The starting design was a 93-residue minibinder that, in the model, laid four β-strands against a bacterial thioesterase domain-containing protein.

Target sequence: MNPESAHLISKAISGPFAKHLSISVVEAKTGHAVLEMPIGKIHKEIDGKVSYGAIVALADTTIGIGARTVMGKGEESATLEIQIIQLEQTSASHLISNSIIRREDDMLITGTVTVSDKHGNEIAIGQGTFAIFQANQSPTHIKTSAPS

Starting binder: MSLSREEIIEEGDEEILRYLRENKDEIVEALREKRDVDQSVKGENVRANISFQKVKSGIIVFAAVISNGKLDAYNLGSEELLELIREIIEKVR

This is the structural model for those sequences.
Amino acid sequence: MNPESAHLISKAISGPFAKHLSISVVEAKTGHAVLEMPIGKIHKEIDGKVSYGAIVALADTTIGIGARTVMGKGEESATLEIQIIQLEQTSASHLISNSIIRREDDMLITGTVTVSDKHGNEIAIGQGTFAIFQANQSPTHIKTSAPS
Amino acid sequence: MSLSREEIIEEGDEEILRYLRENKDEIVEALREKRDVDQSVKGENVRANISFQKVKSGIIVFAAVISNGKLDAYNLGSEELLELIREIIEKVR
Repeated sequence: MNPESAHLISKAISGPFAKHLSISVVEAKTGHAVLEMPIGKIHKEIDGKVSYGAIVALADTTIGIGARTVMGKGEESATLEIQIIQLEQTSASHLISNSIIRREDDMLITGTVTVSDKHGNEIAIGQGTFAIFQANQSPTHIKTSAPS
Repeated sequence: MSLSREEIIEEGDEEILRYLRENKDEIVEALREKRDVDQSVKGENVRANISFQKVKSGIIVFAAVISNGKLDAYNLGSEELLELIREIIEKVR
């Protein structure tokens, strides 16, 4: 993984939502990311089970960070589709999430994700597709007159 | 003019069906060996992907299509596609 990917990954995980959920990167290398999320009161529903929304946030972030590991300088991404399925409810105190990412070409990244507890029980799985575009397009003519 | 939703889905479905028919044995072998299958294919106007993920209780399948131009994305699940997926999963036993 190049130094610019490492910097952008650090920036992406430093956002307020990821910090609020205590999501952190365990490992990131080309085509692969491992994240973790310790479970506190904010992650739980009234019944003590980990919130579906928290699990989805961890999974989505893990795919997104993984996608970053196969992107280069000046590239940005946007989610085209993502599907995440919770396989079982959990009262785990800690979740681990692992993504496997494949860059298809200059335009598309695909990836899968698995969320597990520390005992290896699969809590959720998912898949996503991301568009790649160049951030530094010439912006001076964002709107042009239609030909008449 | 861009393709309609129905045209995008039809082309994506056809590309995934072709991939599954051509690679059925390899997919079954991978799943028997507890390896997930994750594949993208290209059509004339779309790109499609399919993922078979082996979990404790069975196999979960995701399939989607993305149009080349507008990058519209849809899930795939035609009757013919579902029948072929079931056939593959049944052979994994």

The binder's first strand met the target's Arg102, Glu104 and Asp105 largely through hydrogen bonds and salt bridges. Its other strands mixed polar contacts with packing against target residues running from Leu80 to Ile125. Every structure here, like every gain, loss or tie, was computed rather than measured.

## Candidate 1: positions 51, 54 and 56

Ser51→Glu, Lys54→Arg and Lys56→Ala together ranked far worse than the starting design. Binder Lys56 had hydrogen-bonded to target Asn121, which an alanine side chain cannot do, while the other two residues had only grazed the target. The variant could not be placed reliably, leaving the cause uncertain.

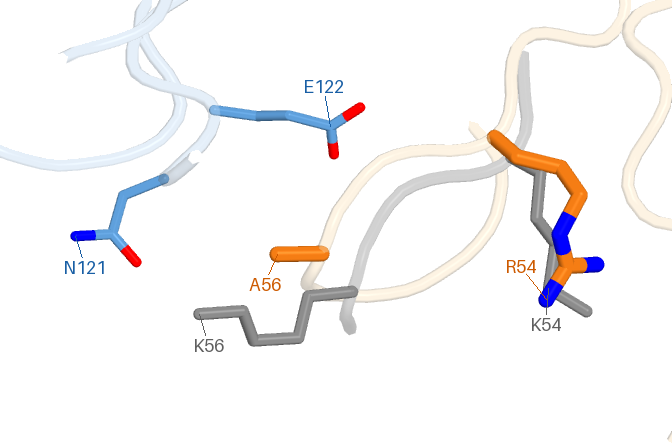
Lys56→Ala and Lys54→Arg are laid onto the earlier pose near Asn121 and Glu122, with old side chains gray, new ones orange and target residues blue. Dashes in these pictures mark polar contacts in a single prediction; only those that persist from model to model count as bonds in the text.

## Candidate 2: positions 42, 63 and 75

Lys42→Asn, Ala63→Pro and Asn75→Asp brought a large predicted loss, with no dependable binding pose. Binder Lys42 had formed a salt bridge with target Asp105, and Asn75 a hydrogen bond with target Gln83. Removing that positive charge may have hurt, as may putting proline, which lacks a backbone NH, into a strand.

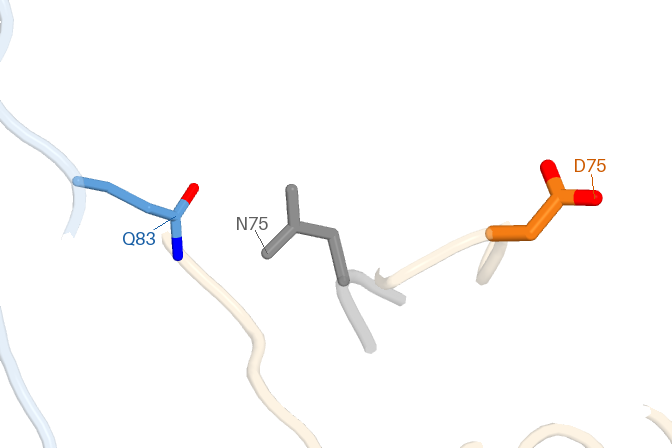
Asn75→Asp is overlaid on the earlier pose beside target Gln83.

## Candidate 3: positions 40 and 68

With Ser40→Lys and Asn68→Val, predicted binding was far weaker. Binder Ser40 had hydrogen-bonded to target Arg102 and Glu104, whereas Asn68 only brushed target Met107. Lysine might be repelled by the arginine, but no trustworthy pose emerged to support this.

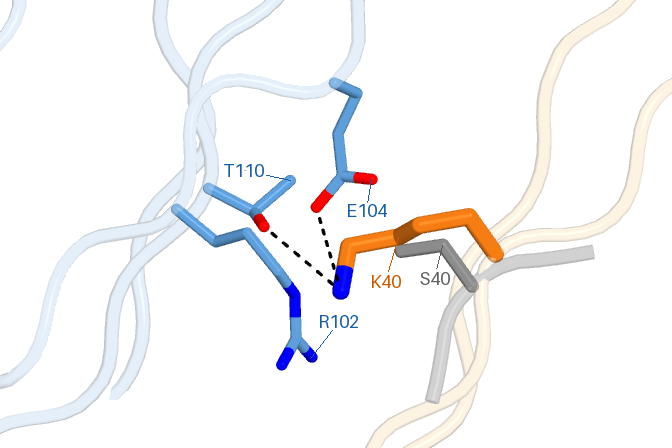
Ser40→Lys is shown with target Arg102, Glu104 and Thr110.

## Candidate 4: position 38

Asp38→Leu came out ahead in the prediction and became the running best. Leucine gave up the salt bridge to target Arg102 but kept the backbone hydrogen bond, and it packed against Arg102, Thr110, Gly111 and Thr112. Binder Ser51 gained hydrogen bonds to target Gln127, while Ser40 lost its own. The new contacts apparently outweighed the ion pair, which often contributes little when exposed to water.

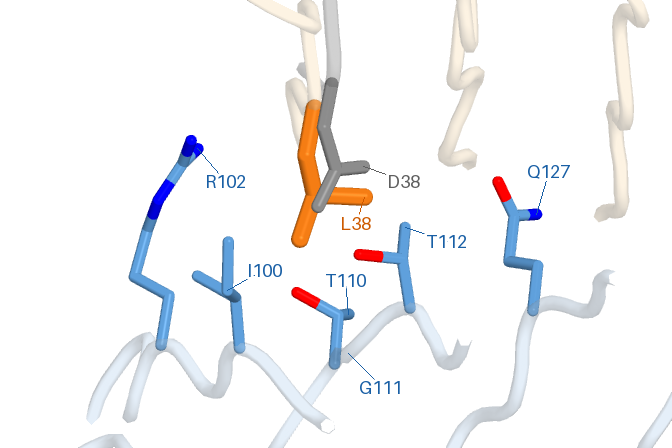
Asp38→Leu appears among target Arg102, Thr110, Gly111 and Thr112.

## Candidate 5: position 49

Asn49→His ranked far below the running best. Like asparagine, histidine touched target Thr110 and hydrogen-bonded to Gln127 and Thr129. Elsewhere, however, binder Ala64 lost its contact with target Glu81, and Ile66 with target Leu80. The bulkier ring may have shifted the neighboring strand, illustrating that preserved local bonds need not preserve an interface.

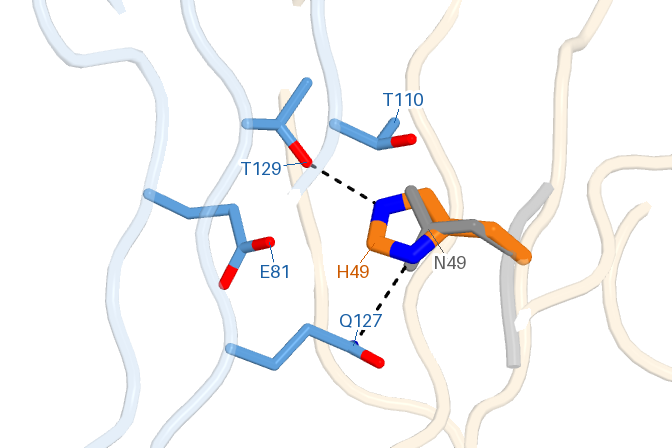
Asn49→His is drawn with target Thr110, Gln127 and Thr129.

## Candidate 6: positions 64 and 69

Predicted affinity rose with Ala64→Val and Gly69→Glu, and both were carried forward. Valine rested against target Glu81 as alanine had, while loop position 69 made no lasting target contact in either form. Binder Asn49 lost contact with target Thr110 and Gln127. Valine's preference for strands may have helped, but the contacts do not explain the gain or single out either substitution.

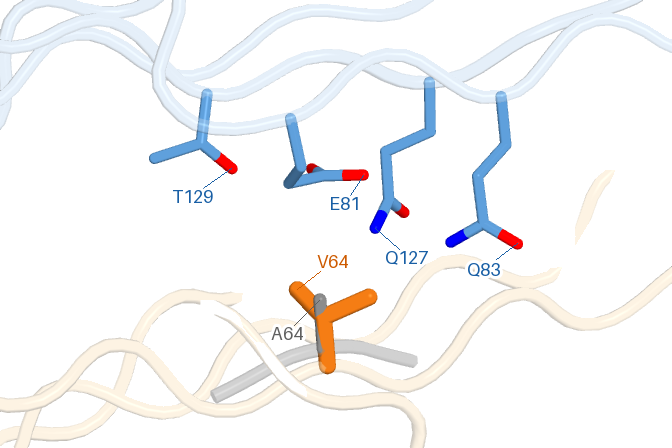
Ala64→Val is shown near target Glu81 and Gln83.

## Candidate 7: positions 49, 62 and 63

Asn49→His, Phe62→Leu and Ala63→Pro fell far behind in the prediction, and the binder found no convincing placement. Its Phe62 had covered target Gln83, Ile85 and the stretch from Ile125 to Gln127. Shrinking that side chain, adding a strand proline and repeating the histidine were all plausible liabilities.

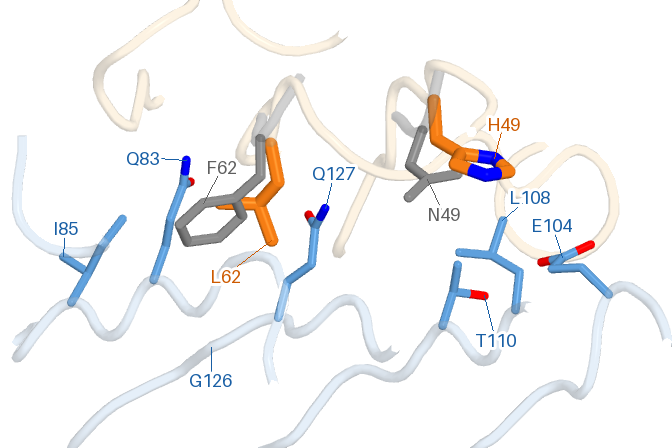
Phe62→Leu and Asn49→His are shown with target Gln83, Ile85, Thr110 and Gln127.

## Candidate 8: positions 49 and 53

Asn49→Ser with Gln53→Leu left predicted binding about unchanged, and neither was kept. Ser49 dropped the hydrogen bond to target Thr129. Leu53 still packed against target Thr112 and Ile125 but could not bond to the Gly126 backbone. Binder Ser51 also lost its bonds to target Gln127, while Ser40 regained one to Glu104. The lost bonds therefore seemed dispensable or compensated.

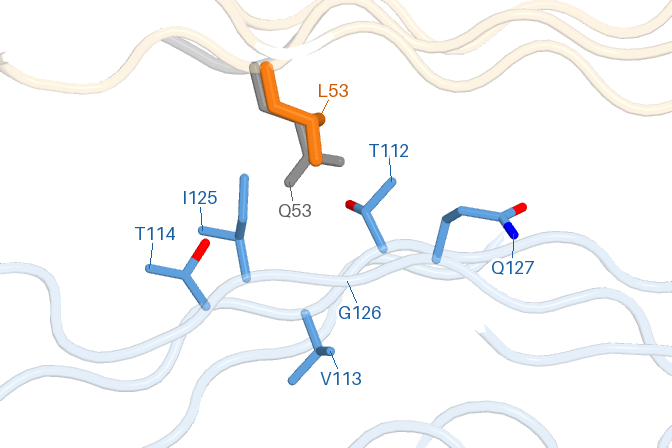
Gln53→Leu is drawn beside target Thr112, Ile125 and Gly126.

## Candidate 9: positions 60 and 64

A large predicted loss followed Ile60→Thr and Val64→Asn. Thr60 still touched target Ile125, and Asn64 added a hydrogen bond to target Glu81, but binder Gln53 lost its packing on Ile125, and Asn49 its bond to target Thr129. Both substitutions made a nonpolar side chain polar, and the new bonding probably did not repay the cost of shedding water.

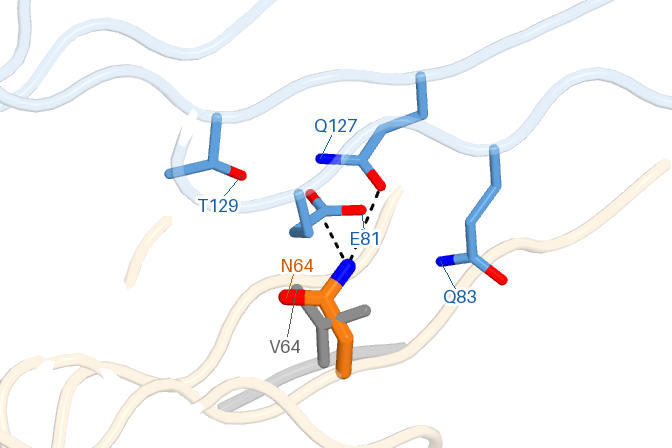
Val64→Asn appears with target Glu81, Gln83, Gln127 and Thr129.

## Candidate 10: positions 38, 51 and 62

Leu38→Met, Ser51→Lys and Phe62→Asn ranked much worse. Met38 reached target Ile100 but left Thr112, and Lys51 kept a hydrogen bond to target Gln127 while losing the backbone one. Asn62 bonded to target Gln83 and Gln127 but abandoned Ile85, Ile125 and Gly126. Uncovering those isoleucines was a likely cost, though it was not isolated.

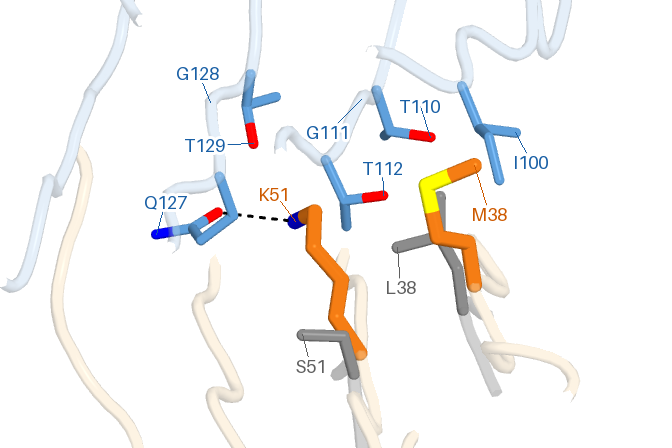
Leu38→Met and Ser51→Lys are shown with target Ile100, Thr110, Thr112 and Gln127.

## Candidate 11: positions 66, 70 and 71

Predicted affinity fell sharply with Ile66→Phe, Lys70→Met and Leu71→Ala. Binder Ile66 and Leu71 had both packed against target Leu80, while Lys70 had no persistent contact. Enlarging one partner and shortening the other may have spoiled the fit, but the variant's pose was too uncertain to tell.

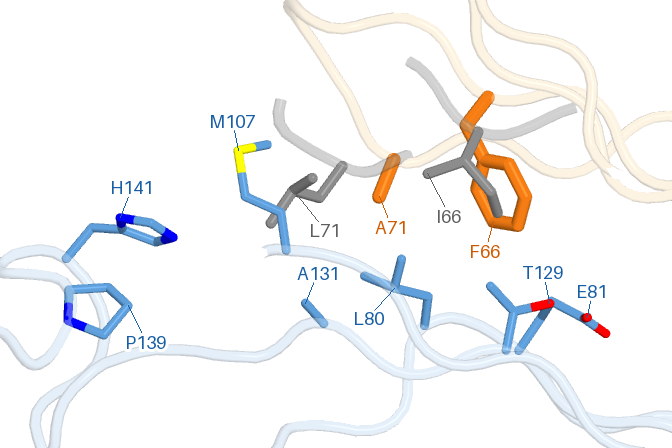
Ile66→Phe and Leu71→Ala are drawn near target Leu80, Glu81 and Thr129.

## Candidate 12: positions 51 and 62

Ser51→Val and Phe62→Met gave weaker predicted binding. Valine exchanged hydrogen bonds to target Gln127 for packing on Thr112 and Gln127. Methionine retained target Gln83 and Gln127 but lost Ile85, Ile125 and Gly126, suggesting that a flexible nonpolar chain could not cover what a flat ring had.

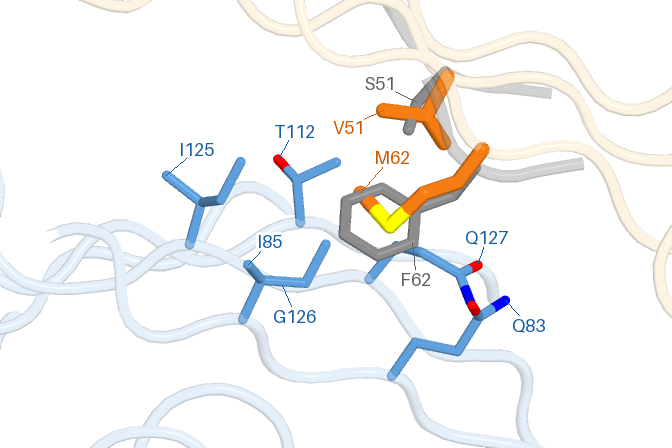
Phe62→Met and Ser51→Val appear with target Gln83, Ile85, Thr112, Ile125 and Gln127.

## Candidate 13: positions 62, 64 and 70

Phe62→Leu, Val64→His and Lys70→Arg came out behind in the prediction. Leu62 preserved most of the ring's contacts, but both it and binder Val55 lost target Ile125. His64 added hydrogen bonds to target Gln83 and Thr129, and Arg70 made no stable contact. Again, extra polar bonding apparently failed to offset reduced packing.

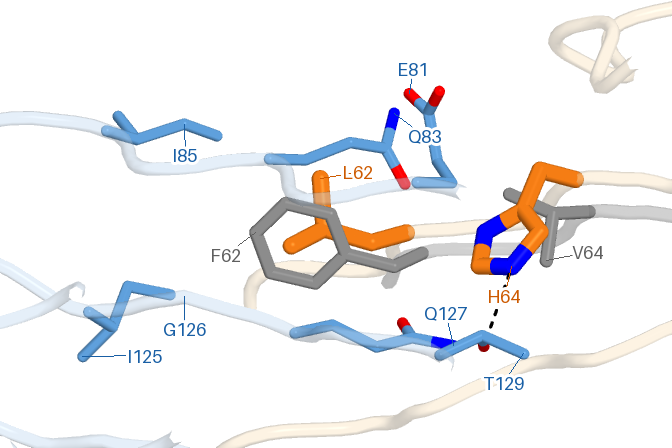
Phe62→Leu and Val64→His are shown with target Glu81, Gln83, Ile125 and Thr129.

## Candidate 14: positions 16, 38 and 40

Ile16→Leu, Leu38→Ser and Ser40→Leu produced a predicted gain and became the running best. Ser38 gave up packing on target Thr110, Gly111 and Thr112 but added a hydrogen bond to Arg102 alongside the backbone one. Leu40 lay against target Glu104 as serine had, and Leu16, in a helix, had no sustained target contact. Binder Asn49 and Ser51 lost their bonds to target Thr129 and Gln127. Leucine may bury more surface at 40, but the contacts do not clearly account for the improvement.

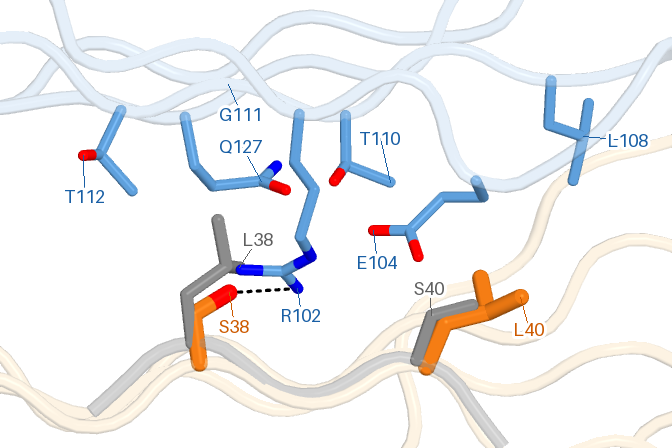
Leu38→Ser and Ser40→Leu are drawn with target Arg102, Glu104 and Thr110.

## Candidate 15: positions 17, 39 and 49

Leu17→Ile, Gln39→Lys and Asn49→His ranked worse. Position 17 still had no regular target contact, and 39 still only skimmed target Arg102. His49 packed against target Thr110 and Gln127 and bonded to Thr129, but binder Asn75 lost its bond to target Gln83. As in candidate 5, histidine coincided with lost contact on another strand, although here it was not tested alone.

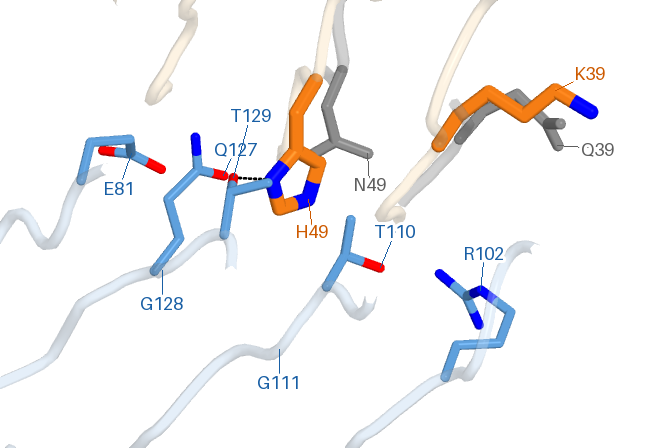
Asn49→His and Gln39→Lys appear with target Arg102, Thr110, Gln127 and Thr129.

## The resulting design

Candidate 14 was the overall best, ranking far above the start with a confidently predicted interface. Relative to the start, it carried Ile16→Leu, Asp38→Ser, Ser40→Leu, Ala64→Val and Gly69→Glu.

Final binder: MSLSREEIIEEGDEELLRYLRENKDEIVEALREKRDVSQLVKGENVRANISFQKVKSGIIVFAVVISNEKLDAYNLGSEELLELIREIIEKVR

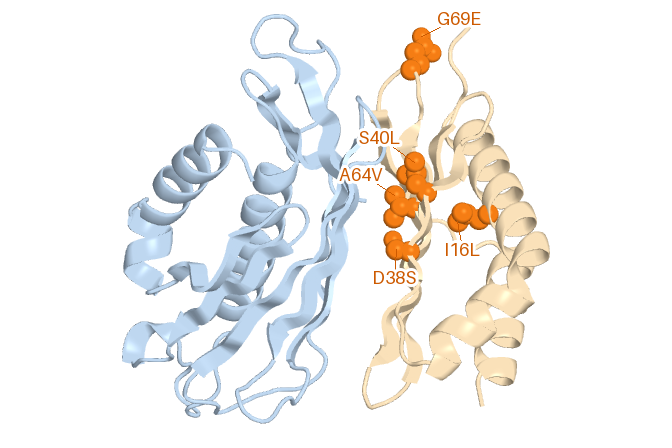
The final complex is shown with the target pale blue, the binder pale orange and side chains that differ from the start as orange spheres.

The predictions favored nonpolar coverage of the target's strands: binder Phe62 over Ile85 and Ile125, Val55 and Ile60 beside Ile125, Val64 against Glu81, and Ile66 and Leu71 on Leu80. Every replacement of Phe62 ranked worse, though always alongside other substitutions.

At the polar edge, the favored designs kept binder Lys42 and Arg47 paired with target Asp105, Asn75 bonded to target Gln83, and the backbone of position 38 bonded to target Arg102. Position 38 did not need a charge: leucine served, as did serine when accompanied by Leu40 and Leu16. Position 53 packed against target Thr112 and Ile125 as either glutamine or leucine.

The clearest thing to avoid was histidine at 49. More tentatively, the predictions disfavored proline at 63, lysine at 40, and polar side chains at 60, 62 or 64, even when these added hydrogen bonds.